The target is ferrous iron transport protein A from an Actinomycetota bacterium: MTTIATVPPHRTVRVMRVAGGRRLVQRLAALGVVPGASIRVDRASDPALIAVGHTRVAIGRQAARAVEVEEER

The starting binder is an antibody Fv: VH: QVQLVESGGGLVQPGGSLRLSCAASGFTFSENYISWVRQAPGKGLEWVSAISADGSNTYYADSVKGRFTISRDNSKNTLYLQMNSLRAEDTAVYYCARFSFIGDDDGESFVWGQGTLVTVSS VL: QSALTQPASVSGSPGQSITISCTGTSSDVGRYQYVSWYQQHPGKAPKLMIYGVSERPSGVSNRFSGSKSGNTASLTISGLQAGDEADYYCSSYDVNLDRFVFGTGTKVEIK

The two are predicted to dock like this:
Amino acid sequence: MTTIATVPPHRTVRVMRVAGGRRLVQRLAALGVVPGASIRVDRASDPALIAVGHTRVAIGRQAARAVEVEEER
Amino acid sequence: QVQLVESGGGLVQPGGSLRLSCAASGFTFSENYISWVRQAPGKGLEWVSAISADGSNTYYADSVKGRFTISRDNSKNTLYLQMNSLRAEDTAVYYCARFSFIGDDDGESFVWGQGTLVTVSS
Amino acid sequence: QSALTQPASVSGSPGQSITISCTGTSSDVGRYQYVSWYQQHPGKAPKLMIYGVSERPSGVSNRFSGSKSGNTASLTISGLQAGDEADYYCSSYDVNLDRFVFGTGTKVEIK
Repeated sequence: MTTIATVPPHRTVRVMRVAGGRRLVQRLAALGVVPGASIRVDRASDPALIAVGHTRVAIGRQAARAVEVEEER
Repeated sequence: QVQLVESGGGLVQPGGSLRLSCAASGFTFSENYISWVRQAPGKGLEWVSAISADGSNTYYADSVKGRFTISRDNSKNTLYLQMNSLRAEDTAVYYCARFSFIGDDDGESFVWGQGTLVTVSS
Repeated sequence: QSALTQPASVSGSPGQSITISCTGTSSDVGRYQYVSWYQQHPGKAPKLMIYGVSERPSGVSNRFSGSKSGNTASLTISGLQAGDEADYYCSSYDVNLDRFVFGTGTKVEIK
């Protein structure tokens, strides 16, 4: 399963599922990281650097591995 | 309890070498990006080097690139910094540090080690 | 080496609020929601006070708050106390240099 942590840099992906605990799911949802969202992955891990809408955020490796994605186009 | 303990500092002549170690406990070391940060006496904090969780990516400040090598042994929960061709300006307390990111869920105190002093002097 | 710009010192009276600025560029402070603040008392290791611009770790008083606007991040200390007298450093990640960067440091003094 592909996650943010394994995406080649500078790719846009769609979130399929967030496979984490309740706190992590809620925190990522507050950033707009929910199923169906499009994310640009500028860097996949250590830290992961992503853009969701107008929000640009650095997230940890565990969070990046919890977000299952599918490559767009 | 999260702990990072640095060791290996000491007095060394210019051009010499030292190897620093950082022993980690209380968290999953192999899942964490770890850095070395230094502070010259009376000066501010300077980021030195970092290494990815699996060791596949290493990063260096321009001031140390080519002279310092960061590494890790995840089976021993230990971070290393090999310092070669040491100069007087490398004199500093060296900390290992785990930086915090959004989405970290452990809620634990995020601590730096207490540091190890490296003195480069004739 | 590039560094984030902080004032050398900020002072306030007990009980007042003070704000420390941290100015970077569009490649660091202005790029991602990644700004941390560290408190350092003399002879001690730095202590994390704020991460992710505005998040407080467990055990850090709600008197400490963080924000940013454009390329400038701010740490606000309300209800200033003697124990707040320390050096404060900001930190961010520079995407062009692919590295972490620290601020120049601010000494907070209580008058």

The site is rich in arginine. Helices present Arg23, Arg27, Arg61 and Arg65 along with Leu24, Leu28, Leu31 and Ala63. Strands contribute Arg43, Leu49 and Arg56 through Ile59, and loops add Ser45, Asp46, Pro47 and Gly60. Binder residues are labelled heavy-chain or light-chain and numbered sequentially along each chain; unlabelled residues belong to the target. All structures and outcomes here are computed predictions, untested by experiment.

The first mutant carries heavy-chain S109N, at a CDR-H3 serine with no steady target contact. It is predicted to bind about as well as the starting design, which remains the running best. The asparagine finds no partner either, probably explaining why this polar exchange matters little.

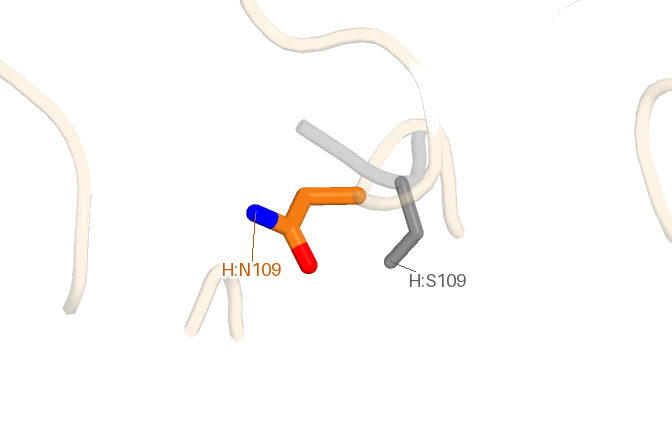
Heavy-chain S109N is overlaid on the new pose, with the old side chain gray and the new one orange; target residues, blue in other close-ups, are too distant to appear. Each close-up shows one of several predicted models, with close polar atoms joined by dashes; the text counts only contacts that most of the models share.

Heavy-chain Y59F removes the hydroxyl from a CDR-H2 tyrosine that grazes Arg43. With this mutation, the predicted hold on the target is essentially unchanged, and the running best stands. Phenylalanine grazes Arg43 too, so the hydroxyl seems to contribute little in this setting.

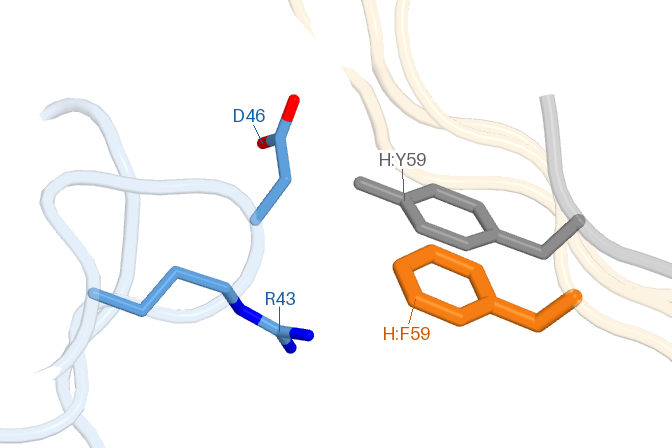
Heavy-chain Y59F is shown with Arg43 and Asp46.

Heavy-chain E31G + G103H replaces a CDR-H1 glutamate that forms salt bridges with Arg61 and Arg65, and a CDR-H3 glycine that brushes Leu24 and Ala63. The mutant is expected to bind more loosely than the running best and is set aside. It cannot be placed reliably on the target. Lost charge pairing or the histidine's bulk could be responsible.

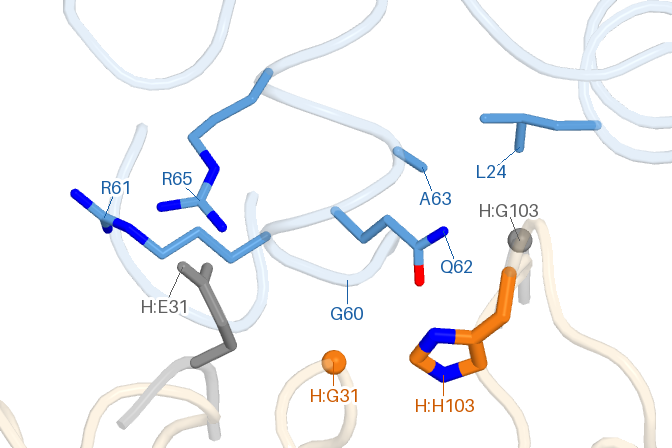
Heavy-chain E31G + G103H is shown with Leu24, Arg61, Ala63 and Arg65.

Heavy-chain F101G + light-chain Y32N changes two aromatic residues. The CDR-H3 phenylalanine rests on Pro47, Ile59 and Gly60, while the CDR-L1 tyrosine hydrogen-bonds to Asp42 and lies against Leu49, Arg56 and Val57. The computed verdict is a loss. Both replacements only skim the target, the binder shifts, and heavy-chain Tyr33 and Ser52 leave Asp46. Removing broad ring surfaces probably costs packing, though neither mutation is tested alone.

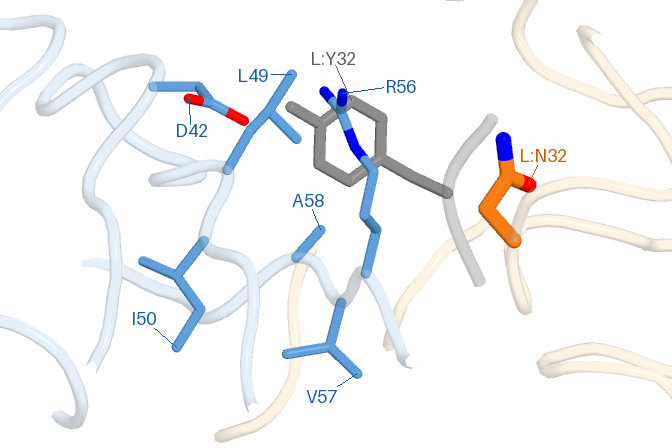
Light-chain Y32N is shown with Asp42, Leu49, Arg56 and Val57.

Heavy-chain G103D + light-chain Y93W alters the glycine near Leu24 and Ala63, and a CDR-L3 tyrosine that hydrogen-bonds to Arg43 and touches Leu49. This binder is predicted to underperform the running best. The aspartate meets Gly60 and Gln62 and hydrogen-bonds to the backbone of Gln62 and Ala63, while the tryptophan trades the tyrosine's partners for Pro47. Neighbouring contacts also rearrange, with heavy-chain Phe101 exchanging Gly60 for Ala58. The new interactions apparently fail to repay what is disturbed.

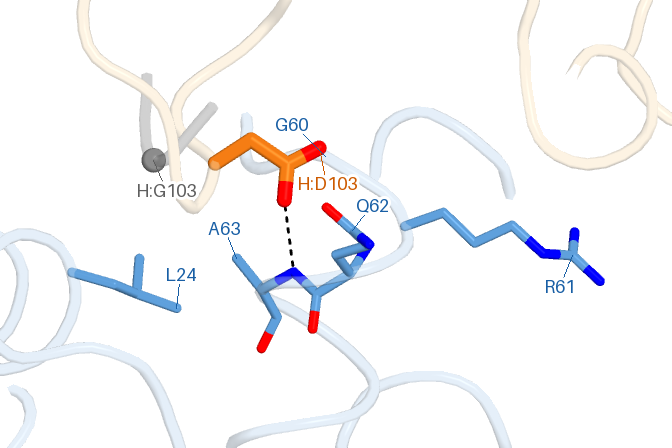
Heavy-chain G103D is shown with Leu24 and Gly60 through Ala63.

Heavy-chain F101Y + light-chain Q33V changes the ring on Pro47, Ile59 and Gly60, and a CDR-L1 glutamine that contacts Arg56 and Val57 and shares a backbone hydrogen bond with Arg56. The modelled hold tightens, and this mutant becomes the running best. The tyrosine keeps the ring's partners and adds Ala58, while the valine retains only Val57. Heavy-chain Tyr33 and light-chain Tyr93 now reach Pro47, and heavy-chain Tyr59 hydrogen-bonds to the Asp46 backbone. Light-chain Tyr32 loses its bond to Asp42, but light-chain Arg31 leaves the like-charged Arg56. Better packing and less repulsion may both help; the pair does not reveal which mutation matters.

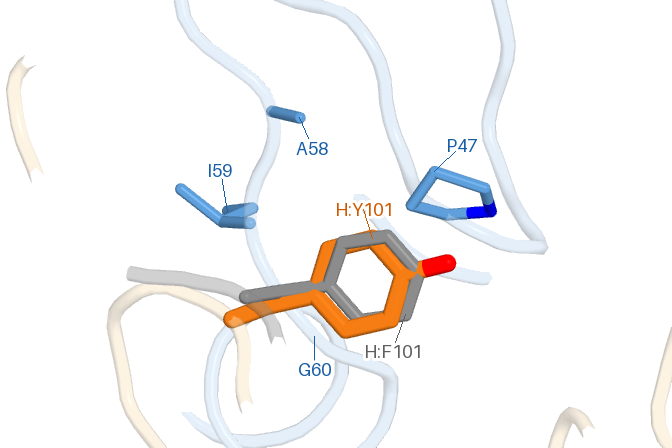
Heavy-chain F101Y is shown with Pro47, Ala58, Ile59 and Gly60.

Heavy-chain A53I + D104G replaces a CDR-H2 alanine that touches Arg61 and hydrogen-bonds through its backbone to Asp46, and a CDR-H3 aspartate that grazes Arg27. Binding is expected to be far looser than in the running best. No dependable pose emerges. Branched isoleucine may crowd a close backbone approach, or glycine may make CDR-H3 too flexible.

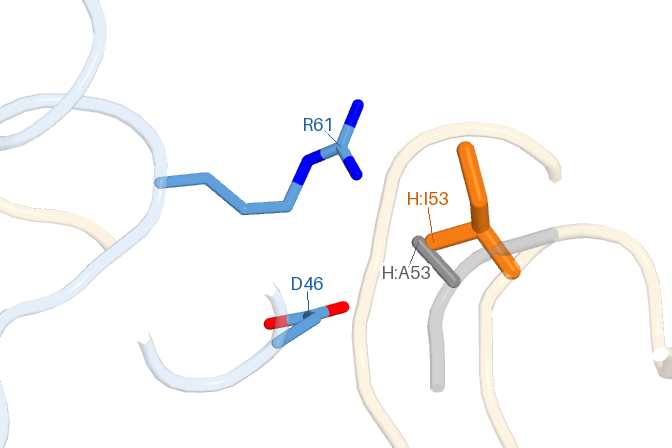
Heavy-chain A53I is laid onto the earlier design's pose beside Asp46 and Arg61.

Heavy-chain S52V + Y59L alters a CDR-H2 serine lying against Asp46 and the tyrosine that contacts Arg43 and the Asp46 backbone. The predicted result is a loss. Valine meets Arg43 instead of Asp46, leucine makes no steady contact, and nearby residues rearrange around Asp46. Aliphatic side chains may suit this charged patch less well than a small polar residue and a flat ring.

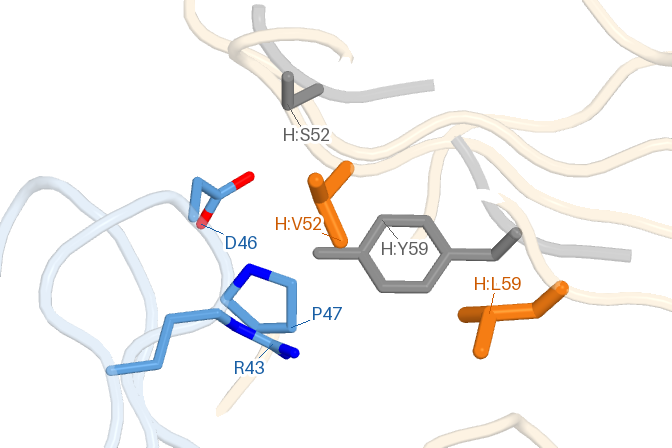
Heavy-chain S52V + Y59L is shown with Arg43, Asp46 and Pro47.

Heavy-chain G103L + light-chain D98N changes the glycine bordering Leu24, Gln62 and Ala63, and a CDR-L3 aspartate that forms a salt bridge with Arg43. This binder is predicted to fall far short of the running best. Its placement is uncertain. Asparagine keeps the aspartate's size without its charge, and leucine adds bulk where there was none; either could explain the result.

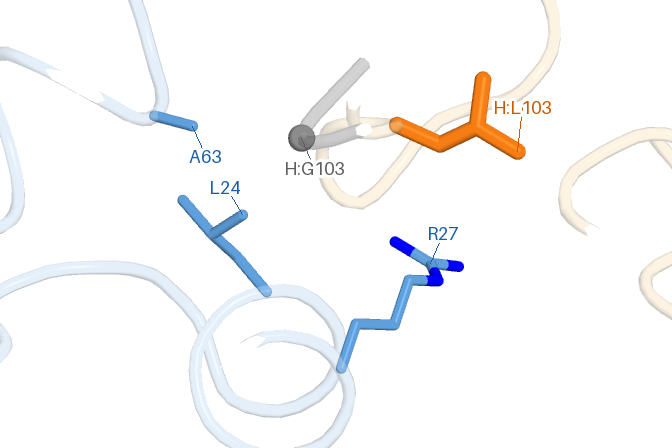
Heavy-chain G103L is shown with Leu24, Arg27 and Ala63.

Heavy-chain E31D + D105L shortens the glutamate paired with Arg61 and Arg65 and replaces a CDR-H3 aspartate that skims Arg23, Leu24 and Arg27. With these mutations, the computed hold loosens. Leucine settles against Leu24, but the shortened acid loses its salt bridges. Reach, as well as charge, therefore seems to matter at heavy-chain position 31, although the leucine may share the blame.

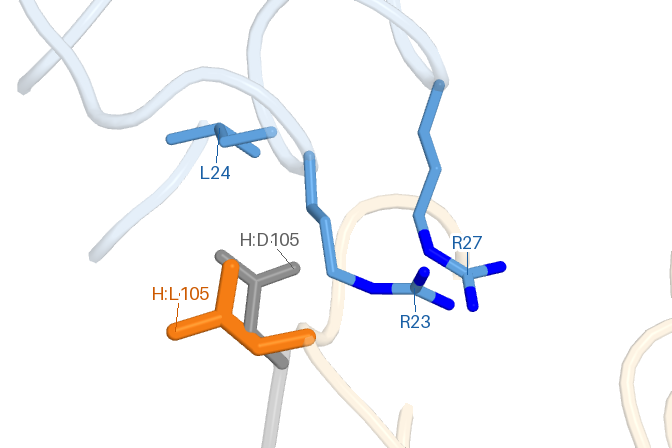
Heavy-chain D105L is shown with Arg23, Leu24 and Arg27.

Light-chain D98P changes only the aspartate paired with Arg43. The mutant is expected to bind far more loosely than the running best. It has no well-defined pose. Proline cannot form the salt bridge and also restricts the backbone, so both charge and loop shape may be involved.

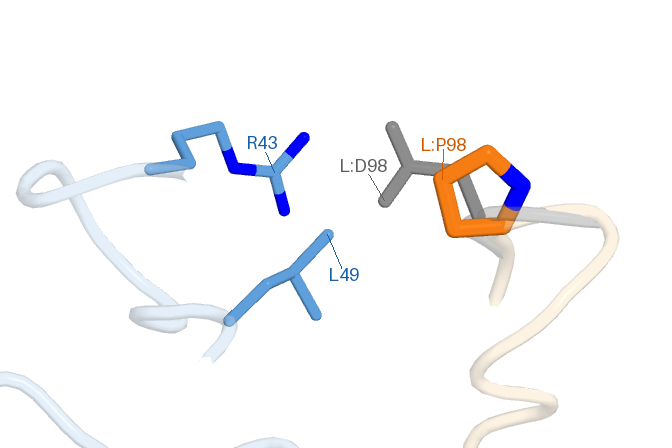
Light-chain D98P is shown with Arg43 and Leu49.

Heavy-chain D105R + light-chain D98L replaces the aspartate near Arg23, Leu24 and Arg27 and the one bridging to Arg43. The computed verdict is a large loss. No reliable contacts can be assigned, but electrostatics offers a plausible reason: two negative charges disappear and a positive one arrives opposite an arginine-rich surface.

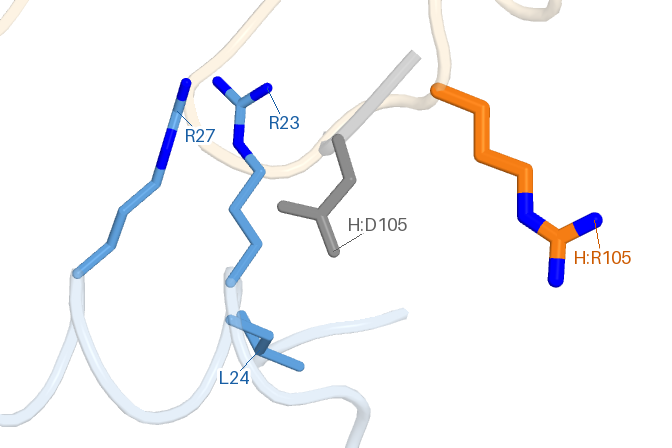
Heavy-chain D105R is laid onto the earlier design's pose beside Arg23, Leu24 and Arg27.

Heavy-chain Y101E + light-chain D98S exchanges the ring covering Pro47 and Ala58 through Gly60, together with the acidic partner of Arg43. This binder is predicted to underperform the running best by a wide margin. Its position on the target is unresolved. Glutamate is probably ill suited to the ring's nonpolar patch, and neutral serine cannot supply a salt bridge.

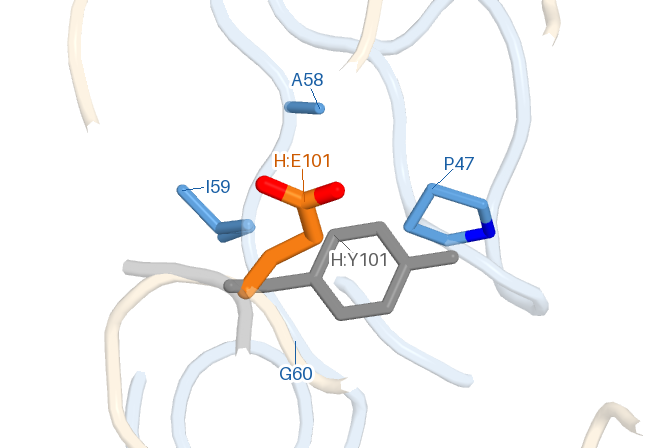
Heavy-chain Y101E is shown with Pro47, Ala58, Ile59 and Gly60.

Heavy-chain Y59F + light-chain E55D changes the tyrosine contacting Arg43 and the Asp46 backbone, and a CDR-L2 glutamate that now only brushes Arg27. The predicted hold tightens, and both mutations enter the running best. Phenylalanine gives up the hydrogen bond but stays against Arg43, while aspartate forms salt bridges with Arg23 and Arg27. Those bridges are the likelier cause, since heavy-chain Y59F alone is neutral, albeit in the starting background.

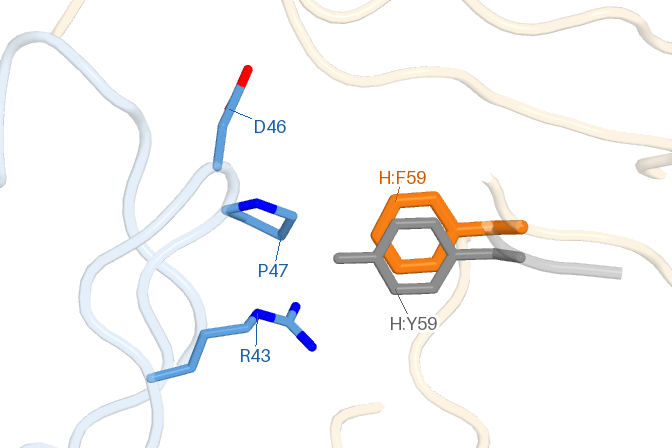
Heavy-chain Y59F is shown with Arg43, Asp46 and Pro47.

Light-chain D98P is now made in this new background, where the aspartate still pairs with Arg43. Binding is expected to be far looser than in the running best. This time a pose is available: proline lies against Leu49, and light-chain Tyr93 hydrogen-bonds to Arg43. Neither contact appears to compensate for the missing aspartate.

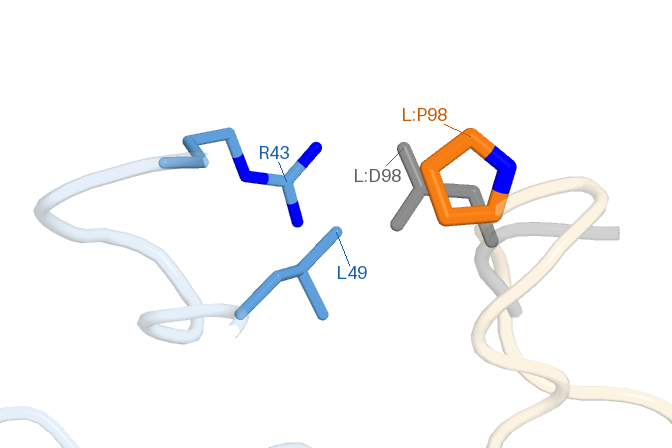
Light-chain D98P is shown beside Arg43 and Leu49.

Heavy-chain G103V changes only the glycine that lightly touches Leu24, Gln62 and Ala63. The modelled result is a large loss. Valine contacts Ala63, but heavy-chain Ala53 loses its interactions with Asp46 and Arg61 as other contacts rearrange. Histidine, aspartate and leucine here also occur in losing mutants, suggesting that the loop needs glycine's small size or backbone freedom.

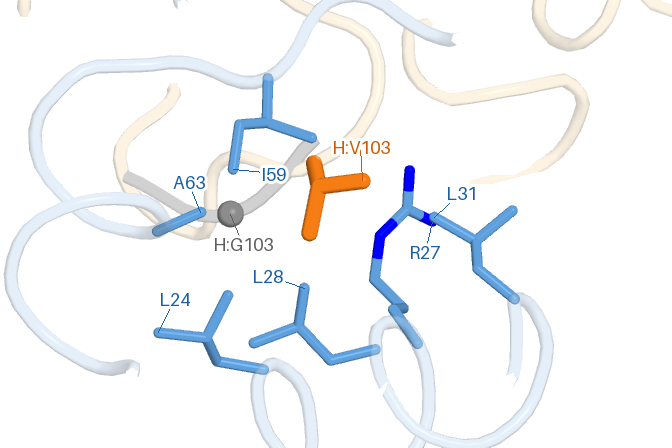
Heavy-chain G103V is shown with Leu24, Arg27, Leu28, Leu31, Ile59 and Ala63.

Heavy-chain Y101F restores the original phenylalanine in place of a tyrosine now resting on Pro47 and Gly60. This binder is predicted to outperform the running best and replaces it. The ring keeps the same partners, so its own contacts do not explain the gain, though a new hydrogen bond from heavy-chain Asn57 to the Ser45 backbone may help. The result hints that light-chain Q33V drives the earlier paired gain, but the backgrounds differ.

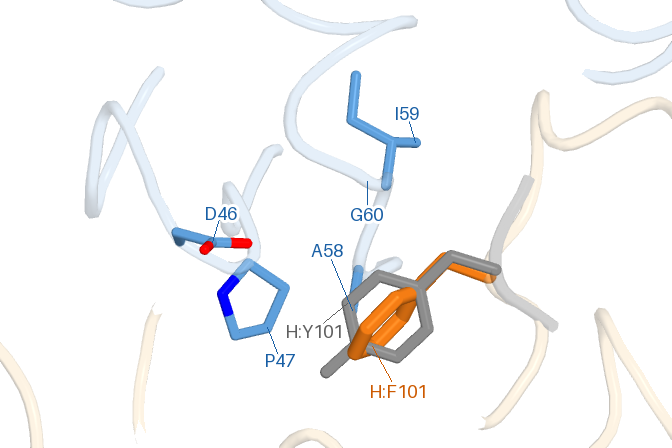
Heavy-chain Y101F is shown with Asp46, Pro47 and Ala58 through Gly60.

The best design overall carries heavy-chain Y59F + light-chain Q33V + light-chain E55D and is predicted to bind far better than the starting antibody: VH: QVQLVESGGGLVQPGGSLRLSCAASGFTFSENYISWVRQAPGKGLEWVSAISADGSNTFYADSVKGRFTISRDNSKNTLYLQMNSLRAEDTAVYYCARFSFIGDDDGESFVWGQGTLVTVSS VL: QSALTQPASVSGSPGQSITISCTGTSSDVGRYVYVSWYQQHPGKAPKLMIYGVSDRPSGVSNRFSGSKSGNTASLTISGLQAGDEADYYCSSYDVNLDRFVFGTGTKVEIK

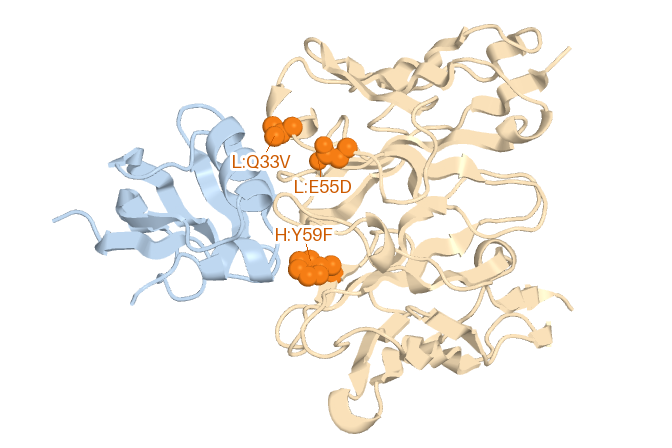
The final complex has the target in pale blue and the binder in pale orange, with side chains that differ from the start as orange spheres.

The predictions favor acids placed to reach particular arginines: heavy-chain Glu31 for Arg61 and Arg65, light-chain Asp98 for Arg43, and light-chain Asp55 for Arg27. They also favor a nonpolar core, with heavy-chain Phe101 on Pro47 and Gly60, and heavy-chain Ile102 on Leu31 and Ile59 while its backbone bonds to Gly60. Heavy-chain Tyr33 and light-chain Tyr93 add rings around Pro47, light-chain Val95 covers Arg56 through Ala58, and heavy-chain Phe59 lies against Arg43.

Small residues appear preferable at heavy-chain Ser52 and Ala53, beside Asp46, and especially at heavy-chain Gly103. Although much of the evidence comes from paired mutations, the predictions argue against enlarging these small residues, removing the interface rings, shortening heavy-chain Glu31, replacing light-chain Asp98, or bringing positive charge toward the target's arginines.